The target was a protein annotated as "Cytoplasmic protein".

Target sequence: MSWTLEDLQALIDSRRGWEVDSVDSGTLIINNSEDSLIAYLTVSEQQIVVESILFPEQNVHDVDALNREILQTHKLIPLTNIGVNRVDEVNYYVAYGALSSQAKDKSIIIEIATLFRNAETFIDMYNHHLAY

Starting binder sequence: QSPEARLAESVENGEFYKDMLDELVPLYQAAVKAANKDSDKVAAALIPELRKALDGKHGEQFQLMIEILQ

Modelled complex:
Amino acid sequence: MSWTLEDLQALIDSRRGWEVDSVDSGTLIINNSEDSLIAYLTVSEQQIVVESILFPEQNVHDVDALNREILQTHKLIPLTNIGVNRVDEVNYYVAYGALSSQAKDKSIIIEIATLFRNAETFIDMYNHHLAY
Amino acid sequence: QSPEARLAESVENGEFYKDMLDELVPLYQAAVKAANKDSDKVAAALIPELRKALDGKHGEQFQLMIEILQ
């Protein structure tokens, strides 16, 4: 059986330290109260995708150089990948993970917990590309 | 609680990966410095930095990273 958004909300909301809200008819917002980090979860028939915003593209000195480095190195970090989302005409680098919509509950919890840790690591790895 | 159960709990809460990643970040920053911030050379420069840490707590993970980079 594939996960529904309602069942995912209940699973995630049962975990201490995370606060979960539903926004729009397909997205959960997961707030990690200890780190003030936010993750967005969506589910389709095939997969669960969780993602967190790292930094906007405008903070990057040389986008082409960063992208080449990311493509060679982000796969070293377990369970989480880097992509780019466009939100309101702004490009954001995002950390994200994808699971089967039939994944076990523990795998979903590990993915989310790991995403919060990995977002911090990616920022540290690529900090030399960032303008403040 | 058994060592295996303690490890599983650590993975489930993300602490195991965080400890390994905290050791990785300085090695990565050393690779950036060795590559003179040349993004095309960072991955290659990371291999010798990872080799320096193969004797440590996370040596198996760092060996896997070297294999991924090669």

All structures and outcomes described here were computational predictions, and none was confirmed by experiment.

## Round 1: S39I

S39I, in the loop between binder helices 2 and 3, was predicted to be severely damaging relative to the starting design. The serine had rested against target A65 and formed hydrogen bonds with the backbone of that residue and with target E69 and H129. Isoleucine lay against target A65 and R68 but had no hydroxyl to maintain those bonds, and their loss probably accounted for the decline. The starting design remained the current lead.

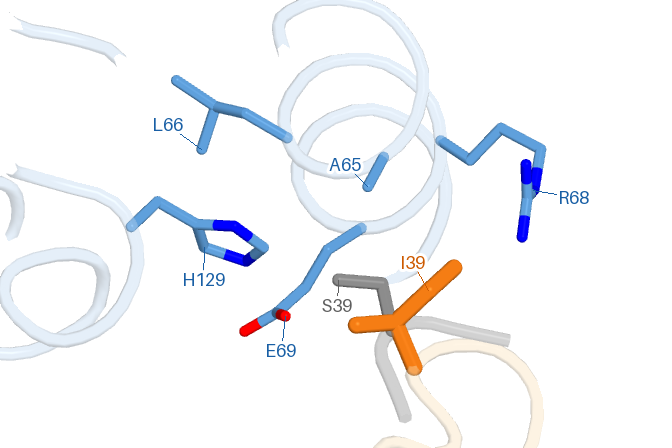
S39I is shown with the old side chain in gray, the new one in orange, and target A65, L66, R68, E69 and H129 in blue. Throughout, dashed lines are the polar contacts of just the one model drawn; the discussion ignores those that don't recur across predictions.

## Round 2: L21R

In binder helix 2, L21R was predicted to be tolerated, with no appreciable change. Leucine had contacted target I77 and T121. Arginine kept the T121 contact and gave up I77, instead lying against target E120 and forming a salt bridge with target D124, while binder Y17 gained contact with target R117. The new charge pairing may have roughly offset the lost hydrophobic contact. The substitution was not kept.

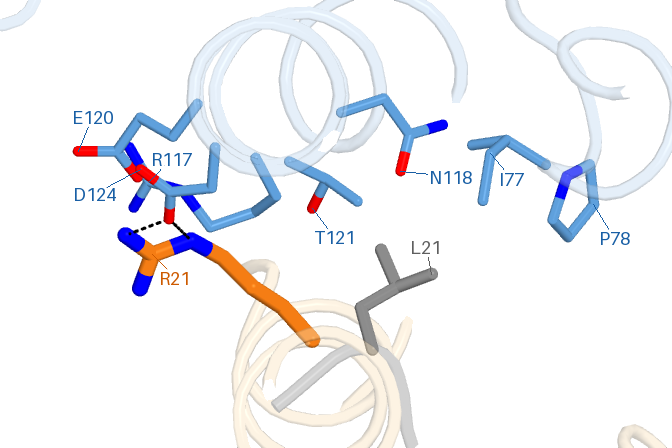
L21R is shown with target residues including I77, E120, T121 and D124.

## Round 3: L24K

The helix 2 substitution L24K was predicted to be highly damaging and was discarded. Leucine had only grazed target I77, whereas lysine formed a hydrogen bond with the backbone of target L76. That bond probably did not repay the cost of drawing a charged group out of water into hydrophobic surroundings. Elsewhere, binder E12 and Y17 gained contacts with target K106 and L79, respectively, but binder K18 came close to the similarly charged target R117.

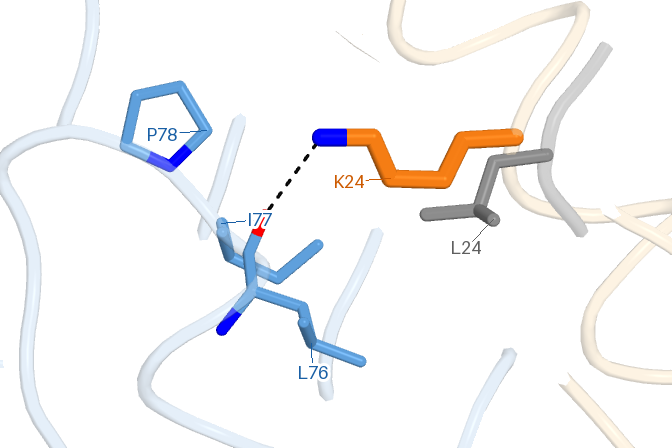
L24K is shown beside target L76, I77 and P78.

## Round 4: L46Y

A strongly damaging effect was predicted for L46Y, in binder helix 3. Tyrosine pressed against target L76, which leucine had scarcely reached. Binder L21 and A43 gained contacts with target R117 and Q72, respectively, while binder V25 lost its contact with target D124 and binder K18 approached the positive charge of R117. These scattered changes suggested that the bulky ring disturbed the seating of the binder helices, although the contacts did not establish a cause. Leucine was retained.

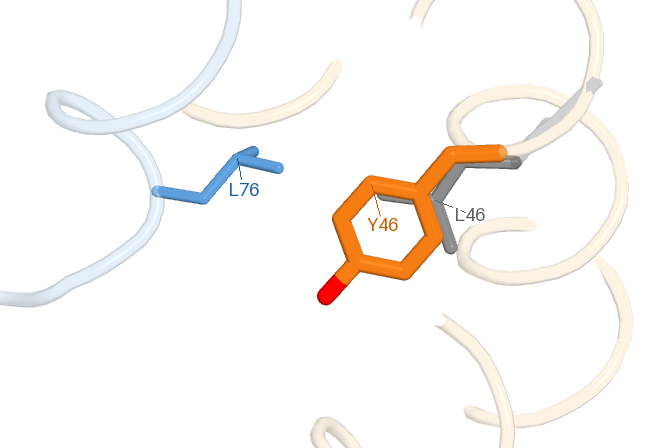
L46Y is shown next to target L76.

## Round 5: V32E

V32E, toward the end of binder helix 2, was predicted to be damaging. Glutamate preserved the packing that valine had made against target H128 and added a hydrogen bond to it, but also placed a negative charge near target E69. Repulsion plausibly outweighed the new bond, particularly as E69 was a hydrogen-bond partner of binder Y28 and S39. Added contacts between binder S39 and target E69, and between binder E12 and target K106, did not compensate. The current lead was unchanged.

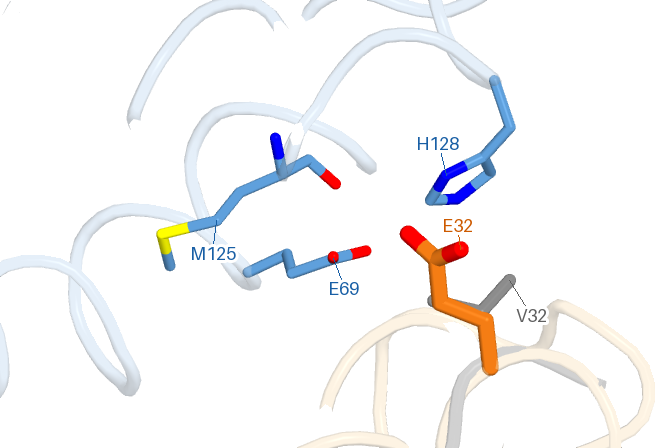
V32E is shown with target E69, M125 and H128.

## Round 6: Y28W

Enlarging an aromatic residue of helix 2 through Y28W was predicted to be severely damaging. Tyrosine had nestled against target T73 and M125 while hydrogen-bonding to target E69. Tryptophan retained that packing, extended it to target E69 and Y126, and bonded to the backbone of M125, but the hydrogen bond to E69 disappeared. Broader contact thus appeared to be a poor replacement for a well-placed hydroxyl, and tyrosine was kept.

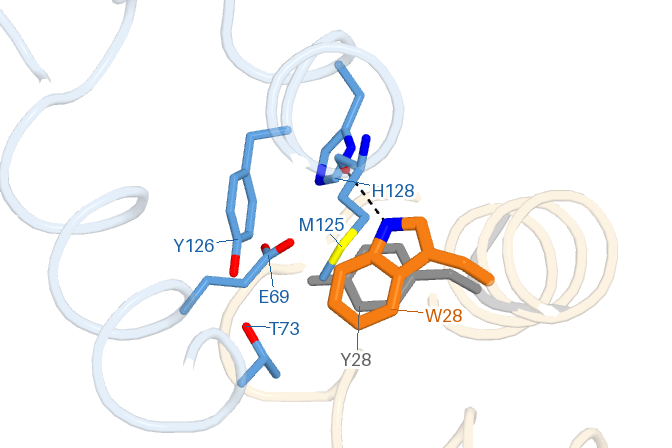
Y28W is shown among target E69, T73, M125, Y126 and H128.

## Round 7: V25Y

For V25Y, also in helix 2, the predicted effect was strongly damaging. Valine and tyrosine both lay against target D124, so the contacts offered no explanation. The larger ring may simply have been hard to accommodate at this site. The starting design continued as the current lead.

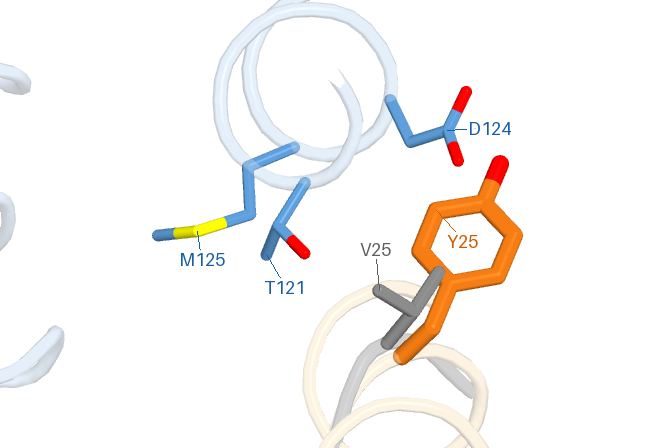
V25Y is shown alongside target T121, D124 and M125.

## Round 8: L24F

L24F was predicted to be advantageous, and this variant became the current lead. Where leucine had made only marginal contact with target I77, phenylalanine reached from helix 2 to pack against target L76, I77 and M125. The ring probably filled a hydrophobic space that leucine had left partly empty. A preference for nonpolar bulk here was also consistent with the poor result for lysine in round 3.

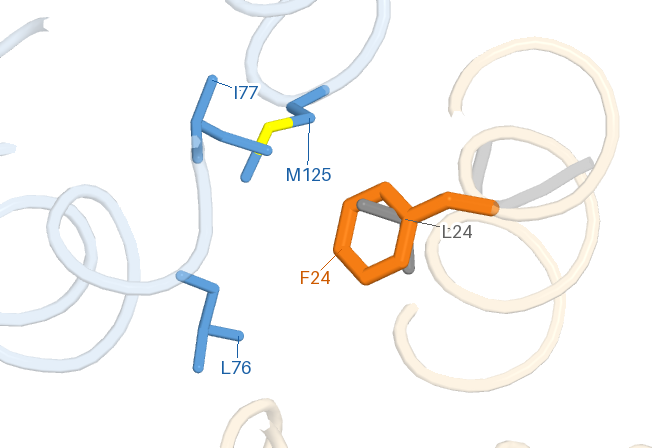
L24F is shown with target L76, I77 and M125.

## Round 9: Y28N

Introduced into the L24F design, Y28N was predicted to be highly damaging and was dropped. The short asparagine still touched target M125, but lost the packing against target T73 and the hydrogen bond to target E69. Together with round 6, this suggested that neither polarity nor an aromatic ring was sufficient at binder position 28. Tyrosine apparently suited the site because its ring covered the nonpolar surface while holding a hydroxyl within reach of E69.

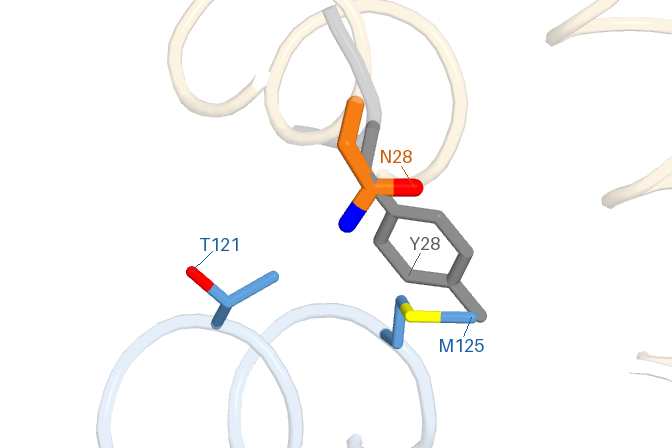
Y28N is shown near target T121 and M125, with the previous binder superimposed on the new pose.

## Round 10: G14P

At the beginning of binder helix 2, G14P was predicted to be advantageous. Glycine had made no persistent contact with the target, and proline merely brushed target R117. Nearby, however, binder Y17 gained packing against R117 and a hydrogen bond to target N118. Proline restricts the backbone and is often accommodated in the first turn of a helix, so the benefit may have come indirectly from a better-positioned helix 2. G14P/L24F became the current lead.

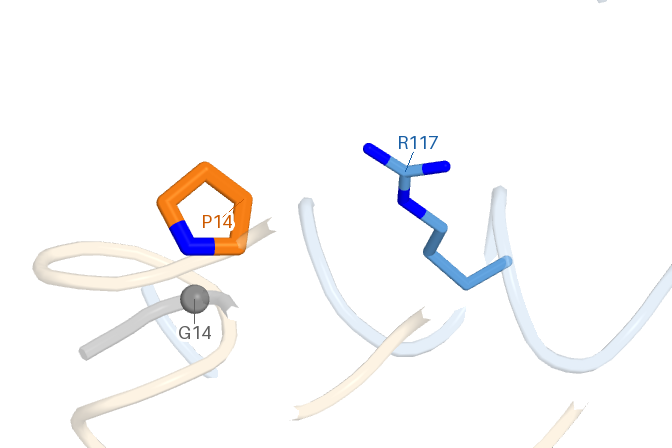
G14P is shown beside target R117.

## Round 11: Y17E

Y17E, in helix 2, was predicted to be tolerated, leaving the design about level with the current lead. Tyrosine had contacted target P78, T114 and R117 and hydrogen-bonded to target N118, whereas glutamate only skimmed P78, R117 and N118. Binder L21 also lost its contact with R117, while binder V11 gained contacts with target P78 and L79 that may have compensated. The result cautioned against attributing the benefit of G14P solely to the Y17 contacts. The substitution was not carried forward.

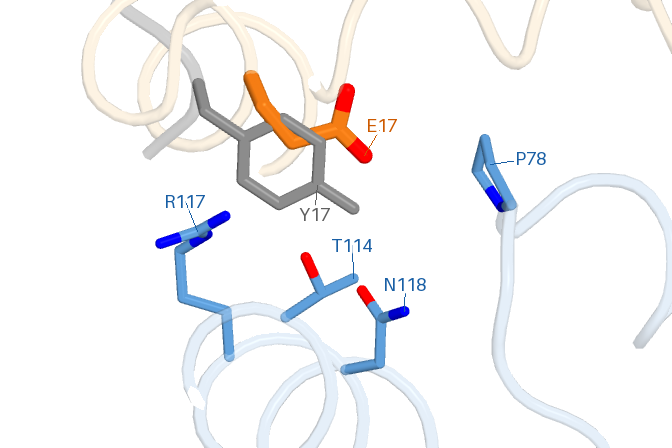
Y17E is shown with target P78, T114, R117 and N118.

## Round 12: L7F

The prediction for L7F, in binder helix 1, was essentially neutral. Leucine had rested on target L79, and phenylalanine rested instead on the adjacent target P78. Exchanging nonpolar contacts along the same target loop apparently made little difference, and leucine stayed in the current lead.

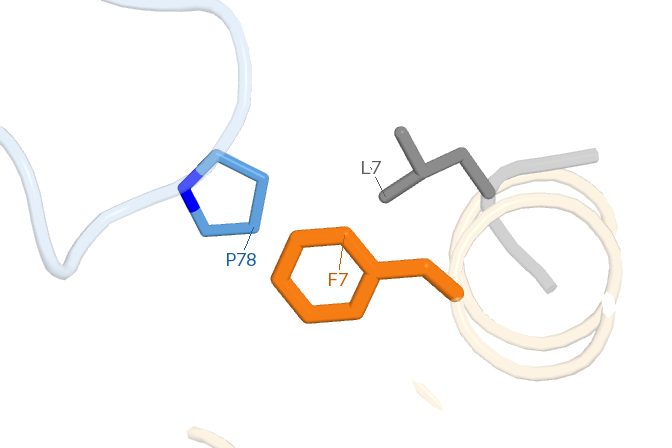
L7F is shown next to target P78, with the previous binder superimposed on the new pose.

## Round 13: Q29A

Shortening a helix 2 side chain through Q29A was predicted to be tolerated, with no clear gain or loss. Glutamine had hydrogen-bonded to the backbone of target D124 in the starting design, but in the current lead it made only glancing contact with that residue. Alanine had no sustained contact with the target. The glutamine therefore seemed to contribute little by this stage, although it was left in place.

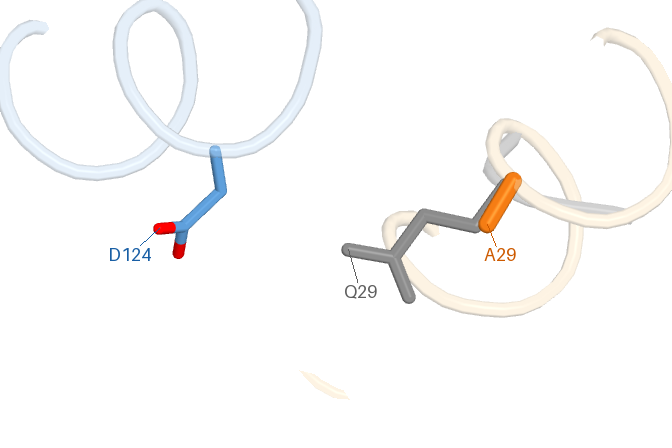
Q29A is shown beside target D124.

## Round 14: V11L

V11L, in binder helix 1, was predicted to be tolerated but brought no evident benefit and was not adopted. Valine had lain against target I109 and I110, whereas leucine contacted target L79. As with position 7, a hydrophobic side chain seemed able to change nonpolar partners at little cost.

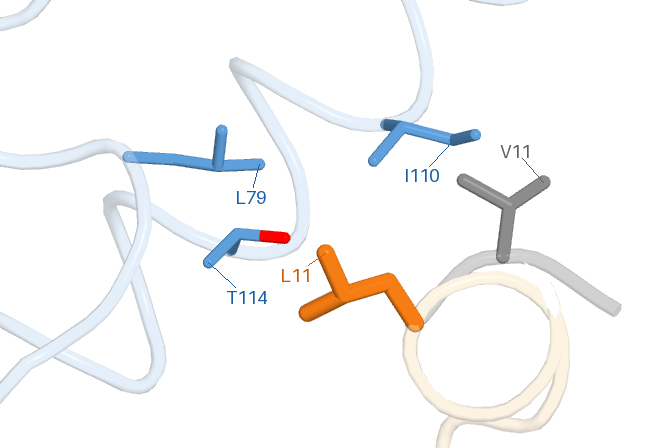
V11L is shown with target L79, I110 and T114, with the previous binder superimposed on the new pose.

## Round 15: S39N

The loop substitution S39N was predicted to be severely damaging. In the current lead, serine still sat against target A65 and hydrogen-bonded to its backbone and to target E69 and H129. The asparagine variant could not be placed reliably on the target, so its contacts could not be interpreted. Because both a polar and a nonpolar replacement had fared badly, the site probably depended on the small size of serine as well as the placement of its hydroxyl. Serine was retained.

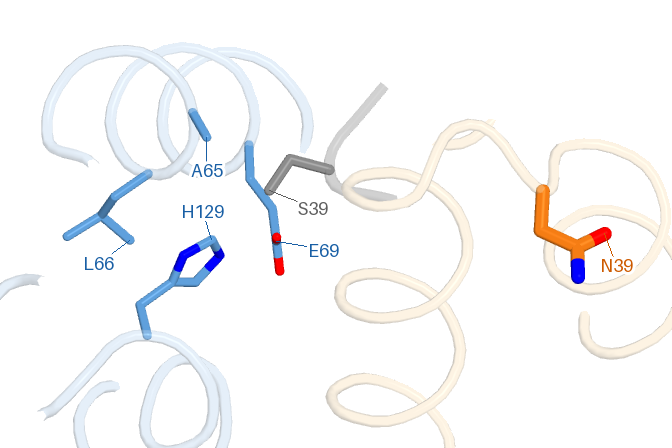
S39N is shown near target A65, L66, E69 and H129, with the variant superimposed on the pose of the earlier design.

## Round 16: A43I

In binder helix 3, A43I was predicted to be advantageous and was incorporated. Alanine had hardly reached target Q72 and T73, whereas isoleucine packed against both, probably closing a gap over the nonpolar portions of these polar side chains. Binder V11 also gained contacts with target P78 and L79, and binder K37 with target H128, so a small adjustment across the interface may have contributed.

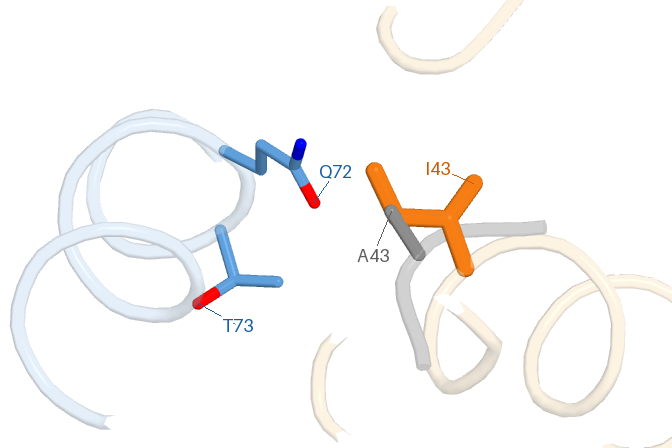
A43I is shown with target Q72 and T73.

## Final design

The best design overall carried G14P/L24F/A43I. It was predicted to be greatly improved over the starting design, and its interface was modelled with confidence.

Final binder sequence: QSPEARLAESVENPEFYKDMLDEFVPLYQAAVKAANKDSDKVIAALIPELRKALDGKHGEQFQLMIEILQ

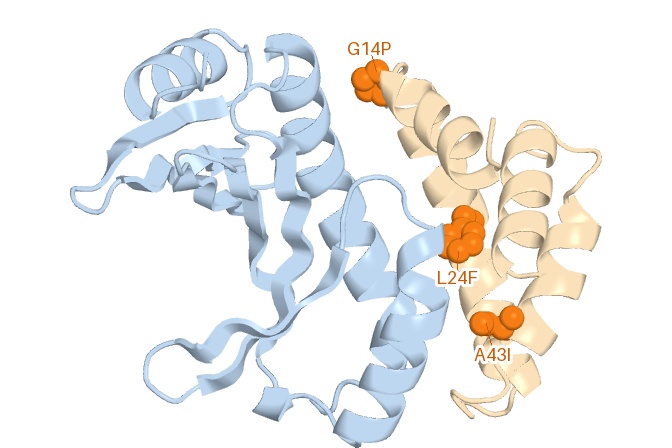
The whole final complex is shown with the target in pale blue, the binder in pale orange and the side chains of G14P/L24F/A43I as orange spheres.

## What the predictions favored

The predictions favored a binder that combined precise hydrogen bonding around target E69 with hydrophobic coverage of target L76, I77 and M125. The polar part rested on binder Y28, with its ring and hydroxyl, and on the compact binder S39, and every replacement tried at either position was strongly damaging. The hydrophobic part benefited from phenylalanine at binder position 24, while isoleucine at position 43 added packing against target Q72 and T73. Proline was preferred to glycine at binder position 14, possibly for its effect on the backbone. Binder M65, I68 and L69 also covered target L76, and binder D40 formed a salt bridge with target R68, but their importance was not tested.

Binder positions 7, 11, 17, 21 and 29 each tolerated the replacement examined and appeared less demanding. The predictions argued against lysine at binder position 24 beside the hydrophobic patch, glutamate at position 32 near target E69, and bulky tyrosine in place of binder V25 or L46. They favored keeping aliphatic side chains at positions 25, 32 and 46, and adding nonpolar bulk selectively, at positions 24 and 43, while preserving the hydrogen bonds of binder Y28 and S39.